Antibody Fv variants against CbiX

The target is CbiX, a cobalamin biosynthesis protein from Comamonadaceae. The site spans helical surfaces and neighbouring loops.

Target sequence: MNPSFDSGTGVVLFAHGSRDPLWRLPIDAVAERMKATYPELPVAVAFLELTQPDLPSTIEQMMKQGLSHVRIVPMFLGVGRHAREDLPEIVHGLSEAYPQMRFELLPAMGEHPAMTSLMARIAAGHENPAIDI

Starting Fv: VH: QVQLVQSGAEVKKPGASVKVSCKASGYHFPVYKMEWVRQAPRQGLEWMGEIKTHNGKARLNQKFKDRVTMTRDTSTSTVYMELSSLRSEDTAVYYCARSMFLGAMDYWGQGTLVTVSS VL: DIVMTQTPLSLSVTPGQPASISCRSSQSLLESDGHIFLYWYLHKPGQPPQLLIYEASNRASGVPDRFSGSGSGTDFTLKISRVEAEDVGVYYCMQGLEYPLTFGGGTKVEIK

In silico complex, binder last:
Amino acid sequence: MNPSFDSGTGVVLFAHGSRDPLWRLPIDAVAERMKATYPELPVAVAFLELTQPDLPSTIEQMMKQGLSHVRIVPMFLGVGRHAREDLPEIVHGLSEAYPQMRFELLPAMGEHPAMTSLMARIAAGHENPAIDI
Amino acid sequence: QVQLVQSGAEVKKPGASVKVSCKASGYHFPVYKMEWVRQAPRQGLEWMGEIKTHNGKARLNQKFKDRVTMTRDTSTSTVYMELSSLRSEDTAVYYCARSMFLGAMDYWGQGTLVTVSS
Amino acid sequence: DIVMTQTPLSLSVTPGQPASISCRSSQSLLESDGHIFLYWYLHKPGQPPQLLIYEASNRASGVPDRFSGSGSGTDFTLKISRVEAEDVGVYYCMQGLEYPLTFGGGTKVEIK
């Protein structure tokens, strides 16, 4: 299954930072599966506060790769008030810093109905449920 | 490397105004907020307000709302804080600090001493 | 406004010994998404403040691992496992949950 993106589009999996090196393993696993499944779609992992690589440096690398559109995917179950207010402000700042780049900020991954369905099936005991989309 | 360089020390009389500058370099200025924090002699740290650098909108501590103006100049990557109607209690070191997502102040300017004396 | 109460007001510590600083907030700093809006800063003599710990327990870049933060809700602790001469200064906790941002009164750490 191949999503329909133009050749100038890349994806950033955007996660909270942690000093625990094991924290990022689930995020990296998503990135690895994307590379295997969608080899023509550039993907990078970036971290919020105080963990490298950060979002601006990741955007600069994508610009060097010739990308002009970036989909920013928050790898969160949900967002509290501060994240809900701050993420759009960060994206507005990126748009000011990189006017040639278009940014799309997706809702938190845990809020997607397909993700909700998958989490519910796993929680109910389906160890490797098929994706219901 | 991230740097915040502030304007030099000021001596003012009561009733005057002071405008402190904070020039940022080494990062993408519009992506981060700028906080202002002060410390009076032998006192703790006190938050004065913040400014969103991409649109210039400020959020001010109510204690200072009528006396503080925060502005920025994106072409020079500089933030300004102006405090009016100065009183002797405003004698302090004034810091700018870059605000991380979720409120962390990860880089600070060197501080600007403002002395208010009659 | 959220009131931040630090104890003790000062510590005199023999080099190489541990130190512990307490911070209490007047309300929970835990947000619904699991974020904890508690931060620790060190203000060394002659330098601007520096970020030590963000979100209660995460060390900022370049901060030695002898510094650790813990706590949740309203009660927070900063520990220094072995105090060194370079750790002298005033330590502040800060809450970032509600405006205005507020700091604790500070804890002065000295070598004795």
């Amino acid at each position: 299954m191949n999503p329909s993106f133009d050749s100038g589009t890349g994806v950033v999996l955007f996660a909270h930072g942690s000093r625990d090196p094991l924290w990022r393993l689930p995020i990296d696993a998503v990135a690895e599966r994307m590379k295997a499944t969608y080899p023509e779609l550039p993907v990078a992992v970036a971290f919020l506060e105080l963990t490298q690589p950060d979002l601006p440096s990741t955007i600069e690398q994508m610009m060097k790769q010739g990308l002009s559109h970036v989909r920013i995917v928050p790898m969160f179950l949900g967002v509290g008030r501060h994240a809900r207010e701050d993420l759009p402000e960060i994206v507005h700042g990126l748009s000011e810093a990189y006017p040639q780049m278009r940014f799309e900020l997706l809702p938190a991954m845990g809020e997607h109905p397909a993700m909700t369905s998958l989490m519910a099936r796993i929680a109910a005991g389906h160890e490797n449920p098929a994706i219901d989309i | 490397q991230v740097q915040l360089v502030q304007s030099g020390a000021e001596v003012k009389k009561p009733g005057a105004s002071v405008k402190v500058s904070c020039k940022a370099s080494g990062y993408h200025f519009p992506v981060y907020k700028m906080e202002w924090v002060r410390q009076a002699p032998r006192q703790g740290l006190e938050w004065m307000g913040e400014i969103k650098t991409h649109n210039g909108k400020a959020r001010l501590n109510q204690k200072f709302k009528d006396r503080v103006t925060m502005t920025r100049d994106t072409s020079t990557s500089t933030v300004y804080m102006e405090l009016s109607s100065l009183r002797s209690e405003d004698t302090a070191v004034y810091y700018c600090a870059r605000s991380m997502f979720l409120g962390a102040m990860d880089y600070w300017g060197q501080g600007t001493l403002v002395t208010v004396s009659s | 406004d959220i009131v931040m109460t630090q104890t003790p007001l000062s510590l005199s510590v023999t080099p190489g010994q541990p130190a512990s600083i307490s911070c209490r907030s007047s309300q929970s700093l835990l947000e619904s998404d699991g974020h904890i809006f508690l931060y620790w800063y060190l203000h060394k003599p002659g330098q601007p403040p520096q970020l030590l710990i963000y979100e209660a327990s995460n060390r900022a870049s370049g901060v030695p691992d002898r510094f650790s933060g813990s706590g949740s809700g309203t009660d927070f602790t900063l520990k220094i496992s072995r105090v060194e001469a370079e750790d002298v200064g005033v330590y502040y906790c800060m809450q970032g949950l509600e405006y205005p941002l507020t700091f604790g009164g500070g804890t002065k750490v000295e070598i004795k």

HC and LC mark the binder's heavy and light chains, each numbered sequentially. All structures and binding outcomes here come from computation, and none has been measured. Each trial is compared with the parent sequence, meaning the best design so far.

Q: LC L97 rests against target H82, and its backbone hydrogen-bonds to target R81 and H82. What does LC L97F do?

A: Predicted affinity is higher, and the swap joins the parent sequence. Phenylalanine keeps the same contacts, while HC H28 loses touch with target A97 and LC R59 stops resting on target R19. An aromatic ring may fit against histidine better than leucine does.

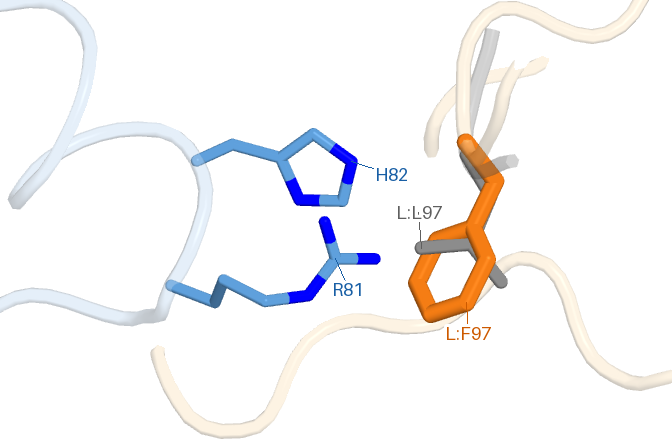
LC L97F beside target R81 and H82, with the old side chain gray, the new one orange and target residues blue. These views use one predicted model apiece and draw its polar contacts as dashes; the description keeps to bonds found in a majority of the models.

Q: HC Y32 only grazes target D54. What happens when HC Y32F removes its hydroxyl?

A: The predicted effect is strongly negative, and the parent sequence stays. The variant cannot be placed reliably on the target, and so faint an original contact does not explain the loss.

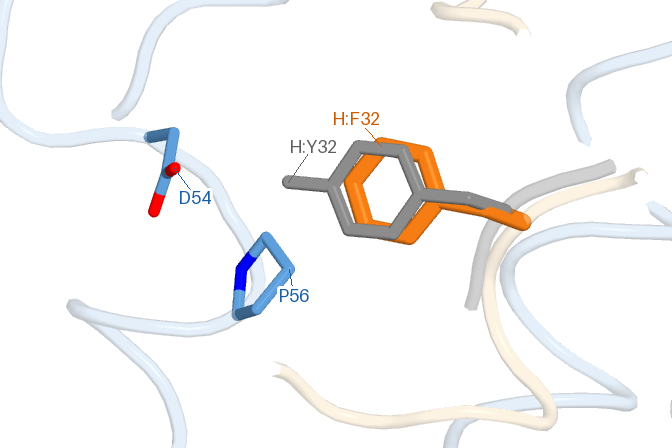
HC Y32F with target D54 and P56.

Q: HC H28 lies against target P56 and Y98 and hydrogen-bonds to target E60 and Y98. How does HC H28V fare?

A: The predicted effect is positive, so the swap is kept. Valine gives up the hydrogen bonds but still touches target P56 and Y98. HC V31 gains contact with target G93, and HC F101 with target L87. A compact nonpolar group probably suits this patch, where hydrogen bonds may be worth little in competition with water.

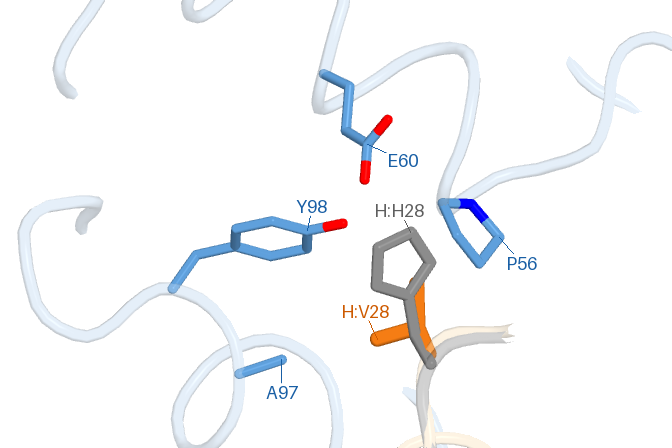
HC H28V among target P56, E60, A97 and Y98.

Q: HC P30 touches target G93, E96 and A97. LC D33 meets target V79 and G80, hydrogen-bonding to the latter's backbone. What follows from HC P30S with LC D33L?

A: Predicted affinity is lower, and neither swap is kept. Serine hydrogen-bonds to the backbone of target G93 but loses target A97. Leucine meets target G78 and V79 without a hydrogen bond, and HC F101 loses target L87. Giving up proline's rigidity or aspartate's bond could be responsible.

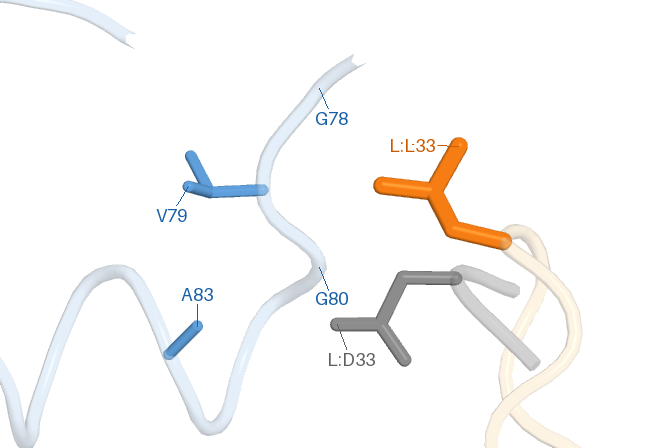
LC D33L near target G78, V79, G80 and A83.

Q: HC F101 nestles among target H16, L48, E49, A83, D86, L87 and I90, while HC A104 brushes target L50. What do HC F101H and HC A104F do together?

A: They give much lower predicted affinity and are dropped. Histidine touches only target L48, H82 and D86, and the new phenylalanine finds no lasting partner. HC M100 gains target L48, but HC L102 loses its backbone hydrogen bond to target D86. A smaller polar ring may fill this largely hydrophobic pocket poorly, though bulk at HC 104 could also hurt.

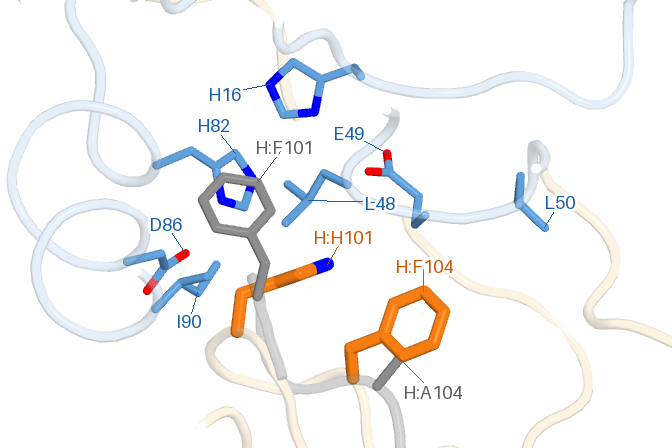
HC F101H and HC A104F with target H16, L48, E49, L50, H82, D86 and I90.

Q: HC F101 occupies that same pocket, and HC G103 has no consistent target contact. What about HC F101Y with HC G103I?

A: Predicted affinity is higher, and both swaps enter the parent sequence. Tyrosine contacts target L48, H82, A83, D86 and L87. Isoleucine and LC Y54 both gain target E49, although HC L102 loses its bond to target D86. A large ring with added packing nearby plausibly helps, but neither swap can be credited alone.

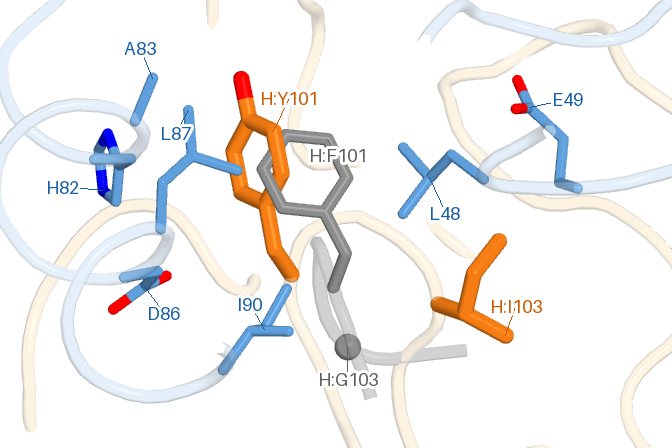
HC F101Y and HC G103I with target L48, E49, H82, A83, D86, L87 and I90.

Q: LC E31 lies along target G80 and R81, hydrogen-bonding to the backbone of target R81 and H82 and to that histidine's side chain. What does LC E31T change?

A: This trial has a negative predicted effect, so glutamate stays. Threonine merely brushes target H82. It probably lacks the reach and the carboxylate needed to engage this loop.

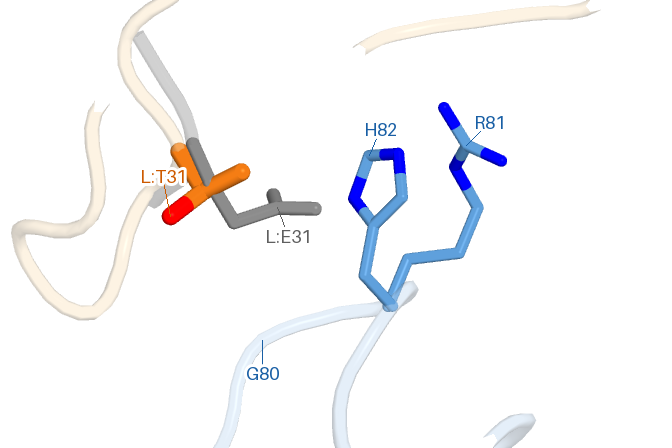
LC E31T beside target G80, R81 and H82.

Q: HC Y101 touches target L48, H82, A83, D86 and L87, while LC D33 touches target V79 and bonds to the target G80 backbone. How do HC Y101L and LC D33Y fare together?

A: Predicted affinity is far lower, and both are discarded. Leucine reaches target I90 but loses target H82 and L87. Tyrosine lies against target L77, G78 and V79 without aspartate's hydrogen bond. New contacts elsewhere with target H16 and H82 do not compensate. The cause may be the lost pocket ring, the lost bond or both.

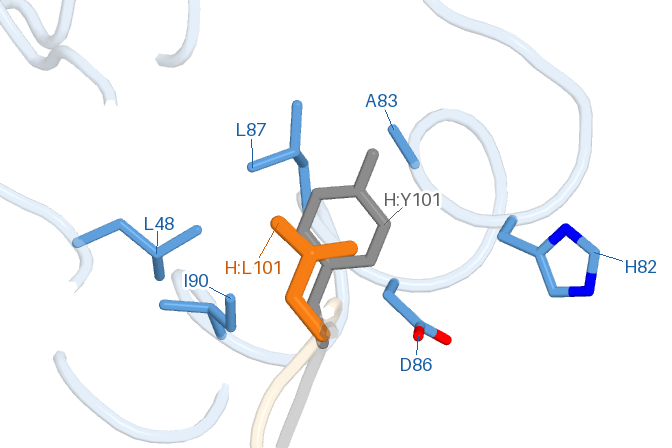
HC Y101L among target L48, H82, A83, D86, L87 and I90.

Q: LC E31 still touches target G80 and hydrogen-bonds to target R81 and H82. What if LC E31D shortens it?

A: Predicted affinity is about the same, and the parent sequence stands. Aspartate no longer leans on target R81 but keeps the hydrogen bonds. Alongside the threonine result, this suggests that the carboxylate matters more than exact length.

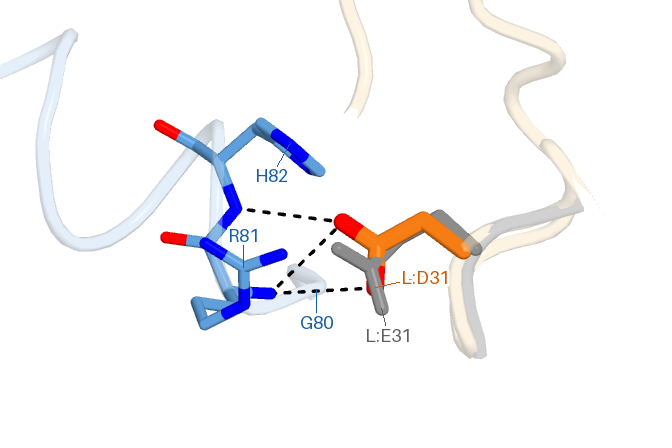
LC E31D beside target G80, R81 and H82.

Q: LC G96 makes only glancing contact with target H82. What comes of LC G96K?

A: The predicted effect is neutral, and glycine stays. The lysine backbone hydrogen-bonds to target H82, and HC K33 gains a salt bridge with target D86. These contacts do not explain the lack of benefit.

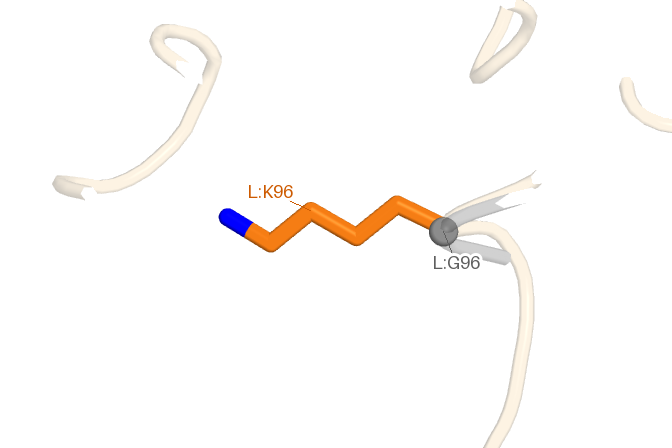
LC G96K, with no target residue near enough to draw.

Q: LC F97 sits against target H82, with backbone hydrogen bonds to target R81 and H82. How does LC F97Y compare?

A: There is little change in predicted affinity, so phenylalanine remains. Tyrosine keeps these contacts, although LC E31 loses its bonds to the target backbone. Either aromatic ring seems to serve better than the original leucine.

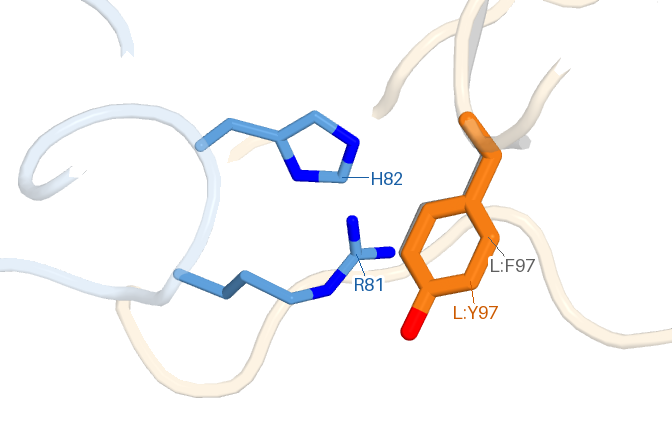
LC F97Y with target R81 and H82.

Q: LC F37 also leans on target H82. What does LC F37H do?

A: Predicted affinity holds about level, and the swap is not kept. Histidine keeps the contact and adds a hydrogen bond. LC E31 and LC G96 gain contacts with target H82, while LC F97 stops leaning on it and LC H35 loses target H16. The gains and losses may cancel.

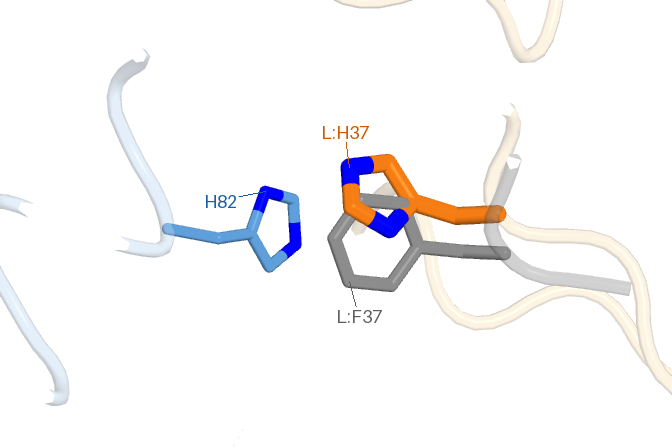
LC F37H next to target H82.

Q: LC R59 makes a backbone hydrogen bond to target R19, with their positive charges close together. What happens with LC R59E?

A: The predicted effect is negligible, leaving the parent sequence unchanged. Glutamate keeps the backbone bond and forms a salt bridge with target R19. Water may screen these charges enough that their sign matters little.

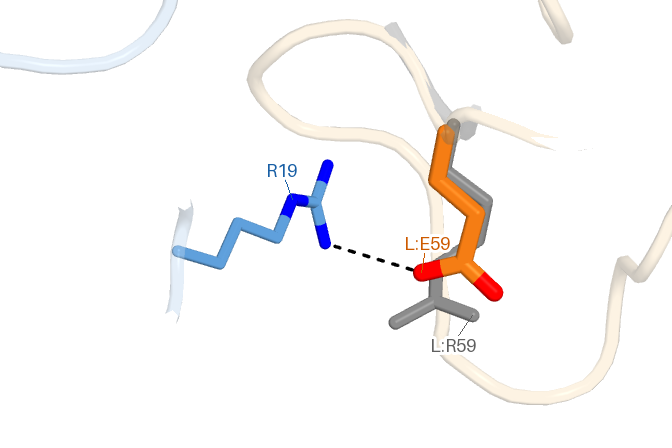
LC R59E next to target R19.

Q: HC V31 lies against target G93 and L94. What is the result of HC V31N?

A: Predicted affinity is much lower, so valine stays. No dependable bound arrangement emerges. A polar amide is probably a poor match for this nonpolar stretch of helix.

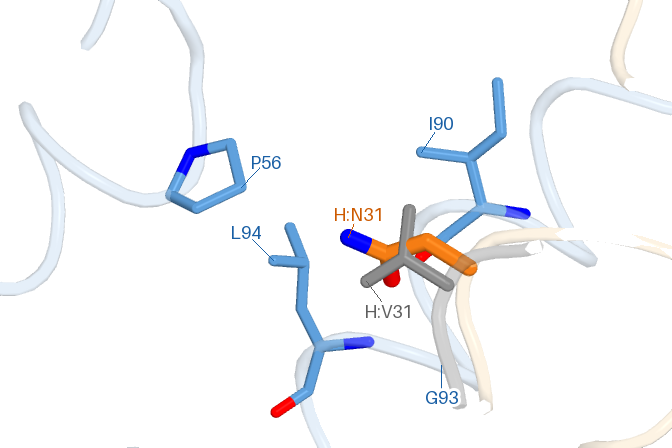
HC V31N with target P56, I90, G93 and L94.

The best design overall carries HC H28V, HC F101Y, HC G103I and LC L97F, and its predicted affinity is far higher than that of the starting Fv.

Final Fv: VH: QVQLVQSGAEVKKPGASVKVSCKASGYVFPVYKMEWVRQAPRQGLEWMGEIKTHNGKARLNQKFKDRVTMTRDTSTSTVYMELSSLRSEDTAVYYCARSMYLIAMDYWGQGTLVTVSS VL: DIVMTQTPLSLSVTPGQPASISCRSSQSLLESDGHIFLYWYLHKPGQPPQLLIYEASNRASGVPDRFSGSGSGTDFTLKISRVEAEDVGVYYCMQGFEYPLTFGGGTKVEIK

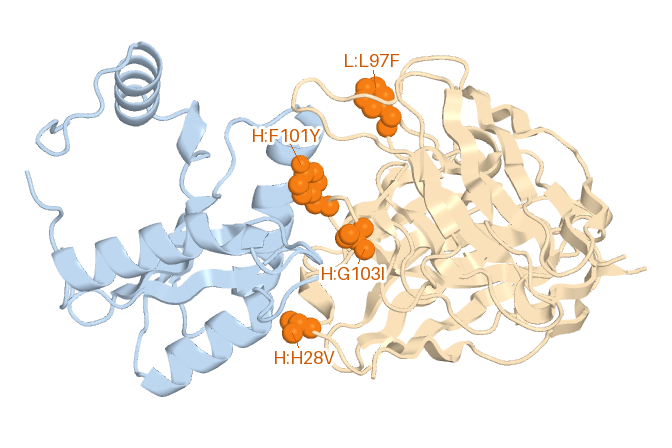
The final complex, with the target pale blue, the binder pale orange and side chains that differ from the start as orange spheres.

Against this target, the predictions favor a large aromatic ring at HC 101, in the pocket around target L48, A83 and L87, together with isoleucine at HC 103, though both positions were changed only in paired swaps. They favor small nonpolar side chains at HC 28 and HC 31 against the helices. Around target H82, they favor a carboxylate at LC 31 and an aromatic ring at LC 97.

The predictions argue against phenylalanine at HC 32, asparagine at HC 31 and threonine at LC 31. Less certainly, they discourage histidine or leucine at HC 101, bulk at HC 104, and replacing HC P30 or LC D33. Extra polar contacts from LC 37, LC 59 or LC 96 bring no clear predicted gain.